The target is an AraC/XylS-type helix-turn-helix domain-containing protein. The site is a mostly helical surface toward its C-terminus, where a short loop and a hydrophobic patch lie among charged side chains.

Target sequence: MKAYFRFDFNIICKKVLEEILDKKQIKYKVINFGEVEILQTLDKSELEELTEALNEYGISIIENQKTAMVQKIKDTIVEMVFSEKGVNVKASVYLAEKLNHSYGYMSSLFSEVTYTSIENFIILQKIERAKQLIINDKMTLTEIAYKLNYSSVAHLSTQFKNTTGITPSQFQKIIHKRREKAN

The starting design is a helical minibinder of 94 residues: SKEDEELVQAIIDFEDGDEKQLKKIKRLFRKLVKRNEKTALQLVQSTHSAGAYEAAYHTMKIYLAYLESRGVKTLSPFTRSLYARVTQKYYESQ

Here is the predicted structure of the unmutated complex.
Amino acid sequence: MKAYFRFDFNIICKKVLEEILDKKQIKYKVINFGEVEILQTLDKSELEELTEALNEYGISIIENQKTAMVQKIKDTIVEMVFSEKGVNVKASVYLAEKLNHSYGYMSSLFSEVTYTSIENFIILQKIERAKQLIINDKMTLTEIAYKLNYSSVAHLSTQFKNTTGITPSQFQKIIHKRREKAN
Amino acid sequence: SKEDEELVQAIIDFEDGDEKQLKKIKRLFRKLVKRNEKTALQLVQSTHSAGAYEAAYHTMKIYLAYLESRGVKTLSPFTRSLYARVTQKYYESQ
Repeated sequence: MKAYFRFDFNIICKKVLEEILDKKQIKYKVINFGEVEILQTLDKSELEELTEALNEYGISIIENQKTAMVQKIKDTIVEMVFSEKGVNVKASVYLAEKLNHSYGYMSSLFSEVTYTSIENFIILQKIERAKQLIINDKMTLTEIAYKLNYSSVAHLSTQFKNTTGITPSQFQKIIHKRREKAN
Repeated sequence: SKEDEELVQAIIDFEDGDEKQLKKIKRLFRKLVKRNEKTALQLVQSTHSAGAYEAAYHTMKIYLAYLESRGVKTLSPFTRSLYARVTQKYYESQ
């Protein structure tokens, strides 16, 4: 029997984090996605144990406020780009609404910490999702372009090529040749 | 560029079974890496992501040889990770 699953990463990540904190009997209050307030003092040993448990699931403790804000920006962008609903608003509007900071502030901070722009990071995420959607082989390039809020297949192709060195059509051809040989 | 398009077409033809294309891939990729290291590395990753594991492996080795020839002693985390992934998939596909 084959089964197909759809994941909600926000729910999964929240559940994993909360279960780890609960298991260790750590008092906490959830503030926002990826943001909790620890309502008690942890000594070095307790903090090391928590860090190790979180790392098993790919969760890292961020100790710097600038780095934490940049991580929130990255997570929000990933959520937007990988949403099943697709990208249907400008990123500046989405980020400003979701994080309650001006885009100018977030853009300056992101550049300071990462040495790249929010805009470039969004492009990289869109292209990673485009690769995923092409490999899944259930959507046309036209459908992918609209899902990711590109104005056209040509727009997607230019940005895909600038990021990956090849066009989406060339990427598809390689994948299809590999699948033919596997059969 | 025209040479970049020729390189990508050679990779496609190689995956289609034209084993003679490997020499052309290596020649054109050597030229690409000298001209633009960033684009060369992006192409290795794209080739690997598309499942062209043999082409990805050979181009990765050329990229690393080029870095060594320039005295680069430390690989970026991205380059190290890509090399490991490319190598693993190549040997798994043999």

Every structure and binding outcome described here is computed, not measured. Each round tests one change to the binder against the incumbent, the best design so far.

## Round 1: Asp16Val

Asp16, in the binder's first helix, lies against target Lys177 and forms a salt bridge with it. With valine here, the design underperforms in silico. No reliable binding pose emerges, possibly because a branched, hydrophobic side chain is ill suited to such charged surroundings.

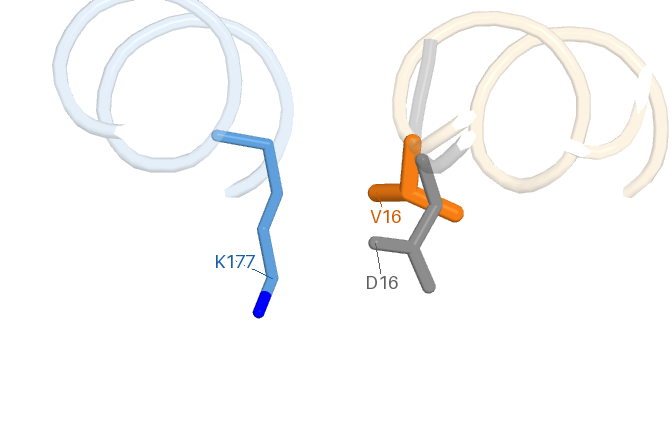
Asp16Val near target Lys177, with the old side chain gray, the new one orange and target residues blue. Throughout, dashed lines are the polar contacts of just the one model drawn; some don't hold up in repeat predictions, and the text doesn't count them.

## Round 2: Val8Arg

Arginine replaces Val8, a first-helix residue resting on target Ile166 and Gln170. The variant is predicted to bind more weakly, and its placement is uncertain. A long, charged side chain probably cannot reproduce valine's compact fit.

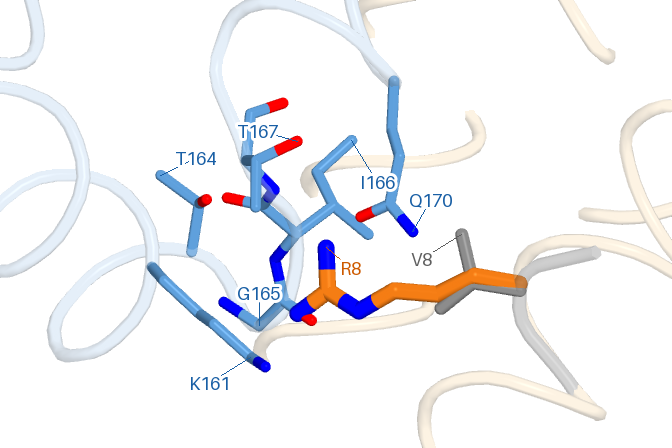
Val8Arg overlaid on the incumbent's pose, near target Lys161, Ile166 and Gln170.

## Round 3: Ile11Glu

Ile11, also in the first helix, only grazes target Ile174. Changing it to glutamate is predicted to impair binding. The complex has no well-defined arrangement, perhaps reflecting the cost of putting a charge beside a hydrophobic surface.

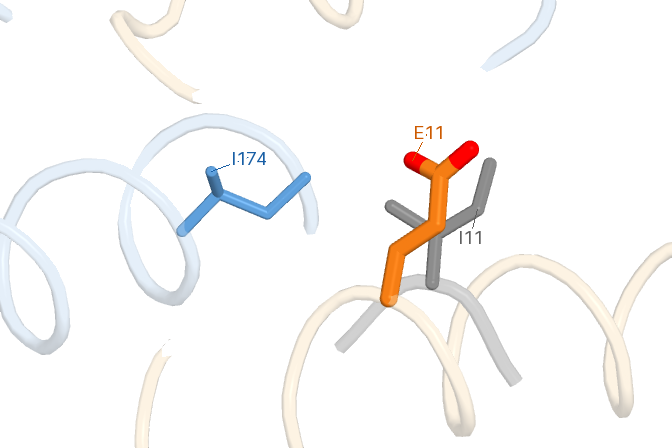
Ile11Glu beside target Ile174.

## Round 4: Val8Thr

Val8, which contacts target Ile166 and Gln170, becomes the similarly shaped threonine. This variant underperforms in silico and lacks a dependable pose. Since threonine swaps a methyl group for a hydroxyl, both results at this position suggest that nonpolar character matters.

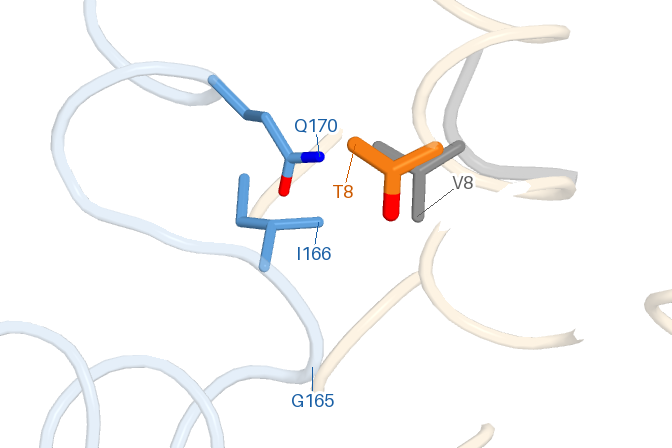
Val8Thr with target Gly165, Ile166 and Gln170.

## Round 5: Ser49Trp

In the binder's third helix, Ser49 sits against target Phe171. Tryptophan is predicted to impair binding, so the starting design remains the incumbent. The variant cannot be placed with confidence, and its large ring system may be too bulky for this spot.

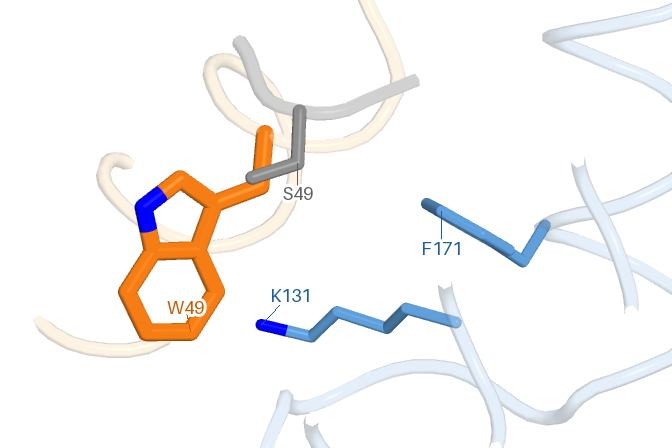
Ser49Trp near target Lys131 and Phe171.

## Round 6: Glu15Ala

Alanine replaces Glu15, a first-helix residue linked to target Lys181 by a backbone hydrogen bond. The variant outperforms the starting design in silico and becomes the incumbent. Ala15 now rests against target Arg178. Its small, helix-favoring side chain may let the surfaces settle together more easily.

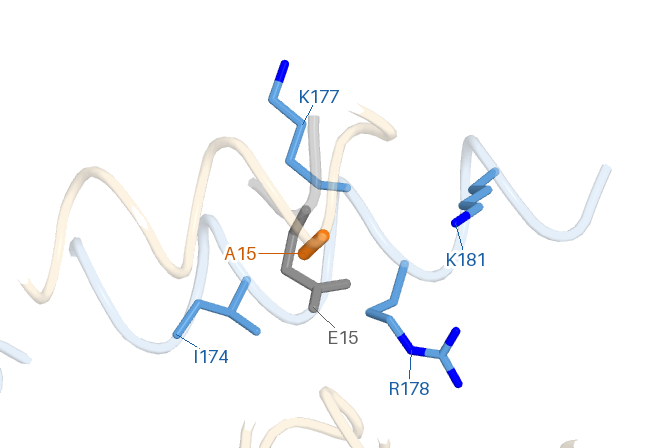
Glu15Ala with target Ile174, Lys177, Arg178 and Lys181.

## Round 7: Ala50Gly

Ala50, in the third helix, nestles against target Phe171 and Ile174. With glycine, the design is predicted to bind far more weakly. No clear pose remains, which suggests that alanine's methyl group fills an important space, steadies the helix, or both.

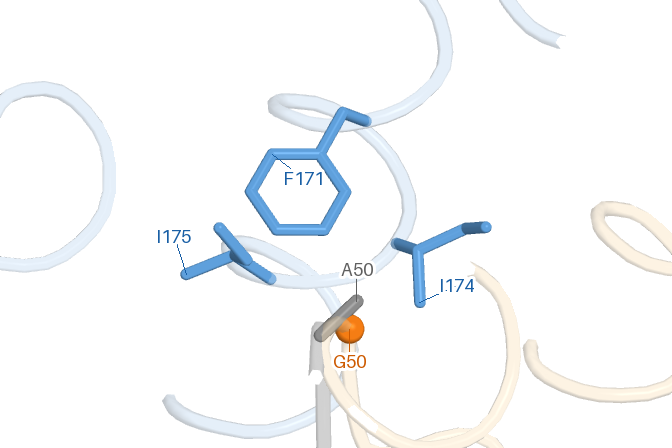
Ala50Gly facing target Phe171, Ile174 and Ile175.

## Round 8: Glu5Arg

Glu5, early in the first helix, forms a salt bridge with target Lys161 and a hydrogen bond with Gln170. Reversing its charge with arginine is predicted to impair binding severely. The pose becomes uncertain, plausibly because attraction to the lysine turns into repulsion.

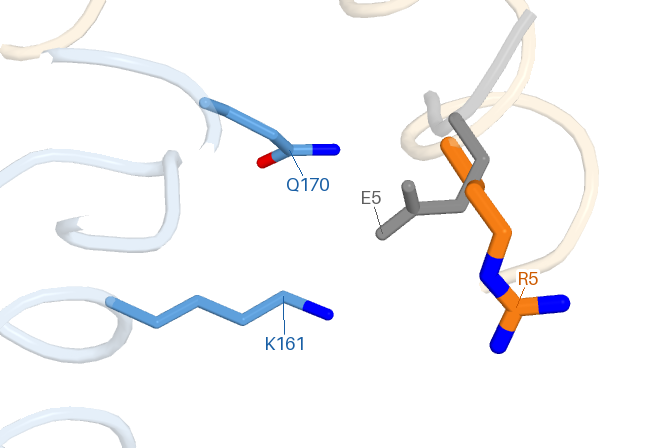
Glu5Arg near target Lys161 and Gln170.

## Round 9: Leu43Gln

Glutamine replaces Leu43, a third-helix residue that just brushes target Thr164 and Ile166. The variant underperforms by a wide margin in silico and has no reliable pose. Such light contacts do not explain the loss, though leucine may support the binder's own hydrophobic packing.

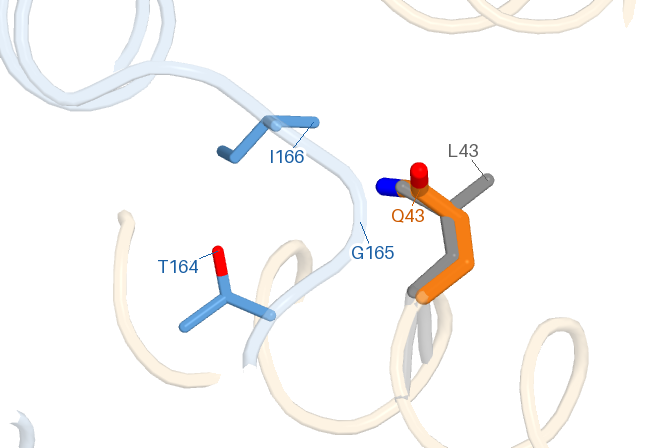
Leu43Gln overlaid on the incumbent's pose, beside target Thr164, Gly165 and Ile166.

## Round 10: Gln42Arg

From the third helix, Gln42 hydrogen-bonds to the backbone of target Asn162 and Thr163 and lies against Thr163 and Thr164. The arginine variant is predicted to bind more weakly. Arg42 keeps only the Thr164 contact, making the lost hydrogen bonds a likely cause.

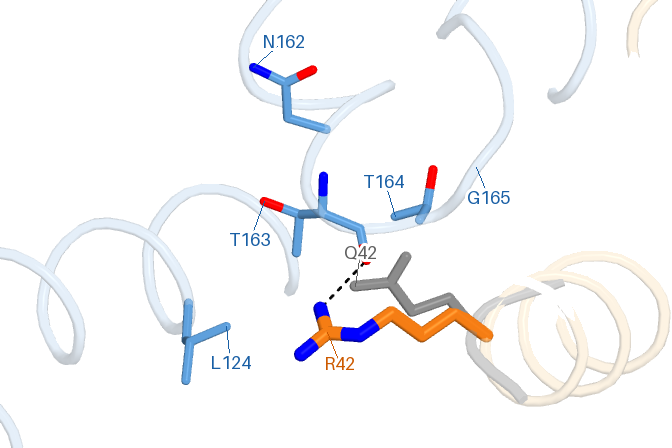
Gln42Arg with target Asn162, Thr163 and Thr164.

## Round 11: Gln42Thr

Gln42, with its hydrogen bonds to the target backbone at Asn162 and Thr163, now becomes threonine. In silico, this design greatly underperforms the incumbent and finds no convincing pose. Threonine is polar but probably too short to reach the same backbone groups.

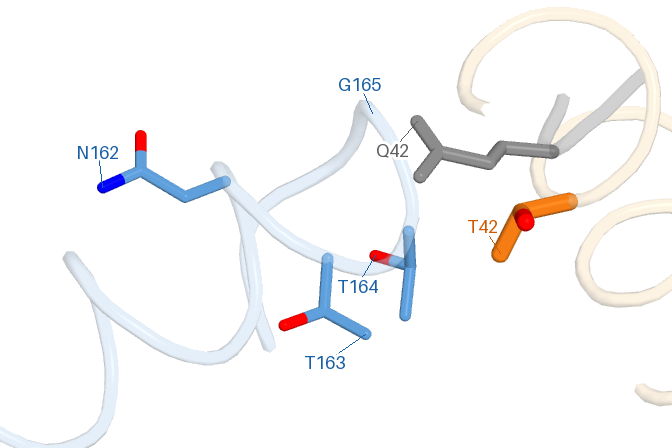
Gln42Thr beside target Asn162, Thr163, Thr164 and Gly165.

## Round 12: Ser49Asp

Aspartate replaces Ser49, which contacts target Phe171. The variant is predicted to bind far more tightly and becomes the incumbent, carrying Glu15Ala with it. Asp49 retains the Phe171 contact and also meets target Lys131, forming a salt bridge. That pairing appears to outweigh any repulsion from nearby target Glu128.

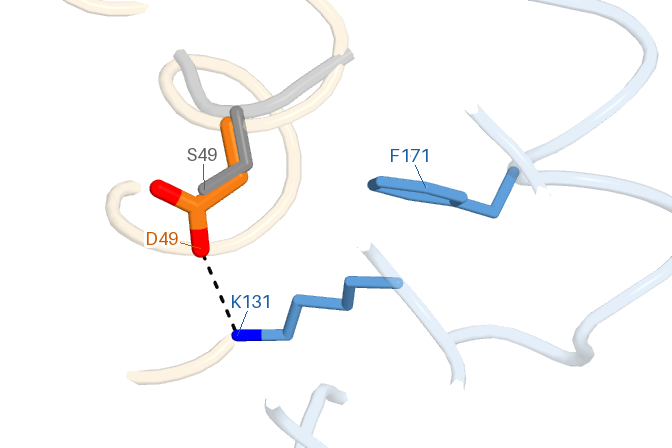
Ser49Asp with target Lys131 and Phe171.

## Round 13: His58Glu

His58, in the fourth helix, has no consistent contact with the target. Glutamate leaves predicted binding essentially unchanged and is not carried forward. Glu58 also lacks a lasting partner on the target, which probably explains the tolerance.

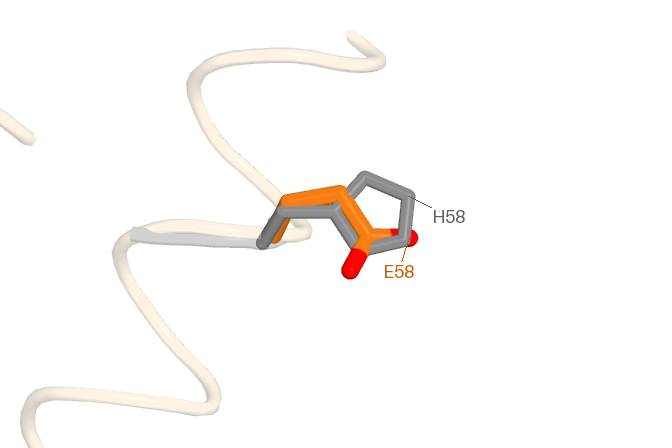
His58Glu, with no target residue near enough to show.

## Round 14: Ala50Gln

Ala50, set against target Phe171 and Ile174, becomes glutamine. The change is predicted to impair binding sharply, and the binder's placement is unresolved. A longer, polar side chain likely fits poorly against this hydrophobic patch.

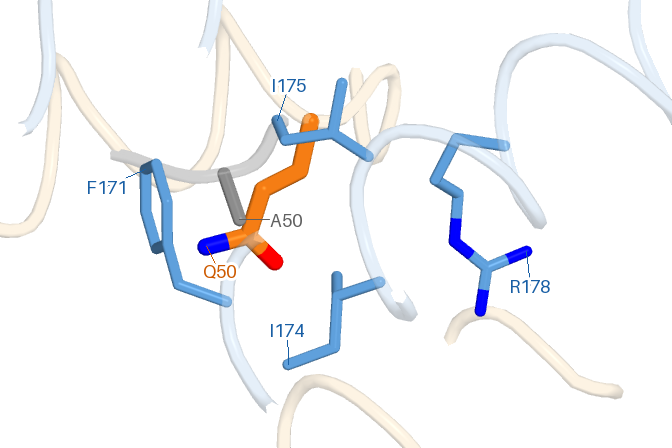
Ala50Gln near target Phe171, Ile174, Ile175 and Arg178.

## Round 15: Ala50Arg

Arginine takes the place of Ala50 at the same contact with target Phe171 and Ile174. This design is predicted to bind much more weakly, with no trustworthy pose. Together with the glycine and glutamine results, this points to a snug space suited to a methyl group.

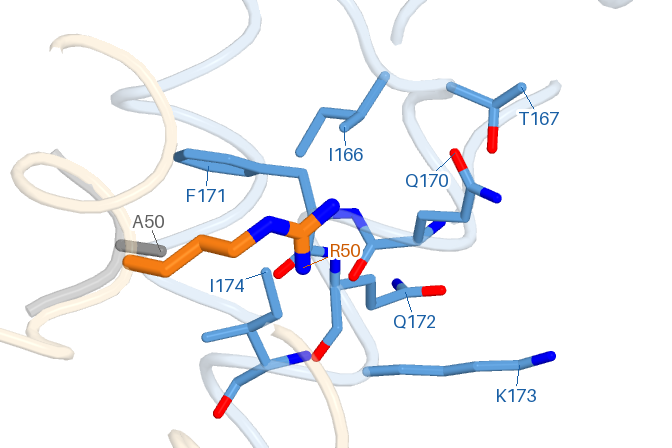
Ala50Arg overlaid on the incumbent's pose, near target Ile166, Gln170, Phe171 and Ile174.

## Round 16: Thr39Lys

Thr39, in the third helix, makes glancing contact with target Gly165. The lysine variant performs about equally in silico, and the incumbent stays. Lys39 has no persistent target contact, so this position seems to contribute little.

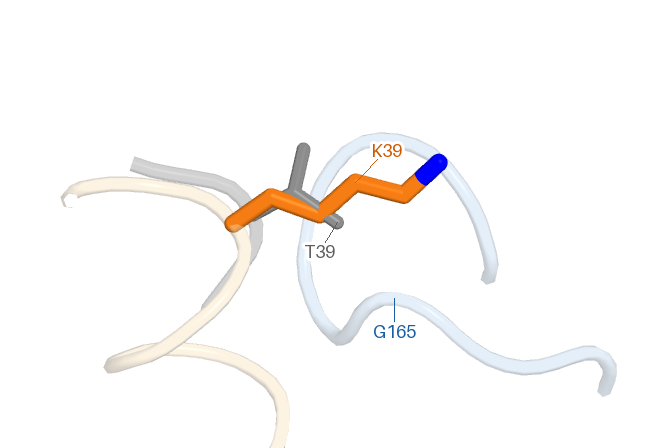
Thr39Lys beside target Gly165.

## Round 17: Asp16Gly

Glycine replaces Asp16, which forms a salt bridge with target Lys177 but also lies near the like-charged target Glu180. The variant is predicted to bind more tightly and takes over as the incumbent. Gly16 only skims target Lys177 and Lys181, and binder Ile12 loses its contact with target Ile174. Relief of repulsion or crowding may outweigh these losses. Valine also removes the charge, so glycine's small size or flexibility probably matters, although the two are tested on different incumbents.

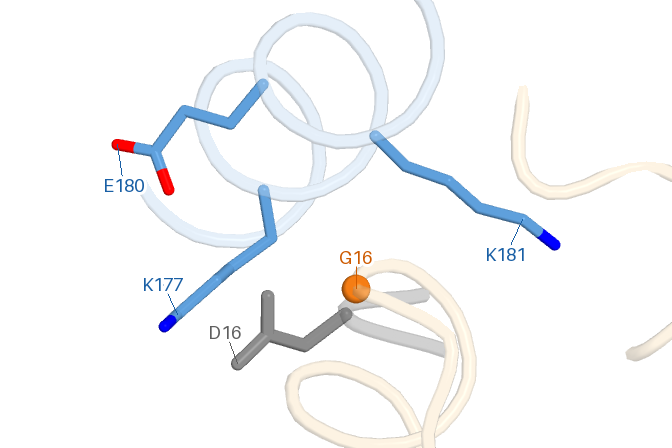
Asp16Gly with target Lys177, Glu180 and Lys181.

## Round 18: Asp49Leu

Asp49 touches target Phe171 and pairs with Lys131, close to Glu128. With leucine, the design underperforms heavily in silico, so aspartate stays. Leu49 still contacts Lys131 and Phe171 but cannot form the salt bridge, the likeliest reason for the decline. Elsewhere, binder Ala50 loses a backbone hydrogen bond to target Arg178, while binder Ile12 gains contact with target Lys177.

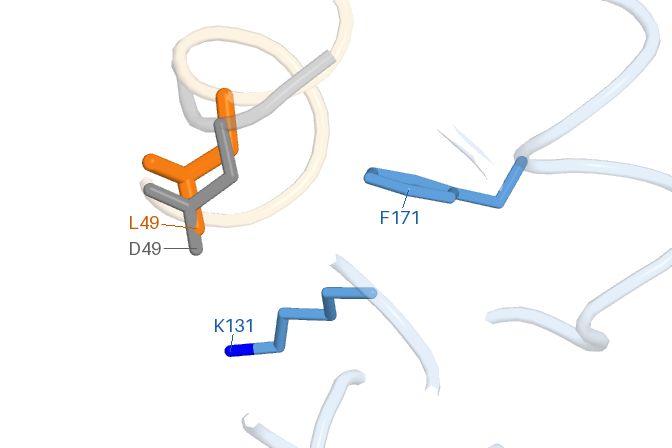
Asp49Leu near target Lys131 and Phe171.

## The final design

The best design overall is the incumbent from round 17, which carries Glu15Ala, Asp16Gly and Ser49Asp. It is predicted to bind far more tightly than the starting design, through a confidently modelled interface.

Final sequence: SKEDEELVQAIIDFAGGDEKQLKKIKRLFRKLVKRNEKTALQLVQSTHDAGAYEAAYHTMKIYLAYLESRGVKTLSPFTRSLYARVTQKYYESQ

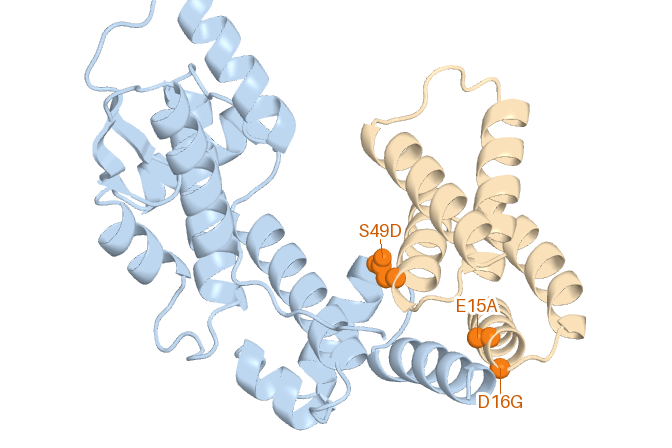
The final complex, with the target pale blue, the binder pale orange and the changed residues as orange spheres.

## What the target wants from a binder

Along the binder's first helix, the predictions favor nonpolar side chains flanked by acidic ones. Val8 meets target Ile166 and Gln170, Ile11 meets target Ile174, and Ile12 meets target Gln170 and Lys173. On one side Glu5 pairs with target Lys161, and on the other Glu19, in the second helix, pairs with target Lys181. Small residues are preferred at binder positions 15 and 16.

In the third helix, the predictions favor glutamine at 42 to hydrogen-bond with the target backbone, leucine at 43, aspartate at 49 to pair with target Lys131, and alanine at 50 against target Phe171 and Ile174. Binder Ser46 hydrogen-bonds to the backbone of target Thr164, and the backbones of Ala50 and Gly51 engage target Arg178. The roles of Ile12, Glu19, Ser46 and Gly51 rest on modelled contacts alone, since none is varied.

The predictions argue against polar or charged replacements at binder positions 8, 11 and 43, a positive charge at 5, valine at 16, arginine or threonine at 42, and large hydrophobic residues at 49. At position 50, they disfavor both removing the methyl group and replacing it with a long polar side chain.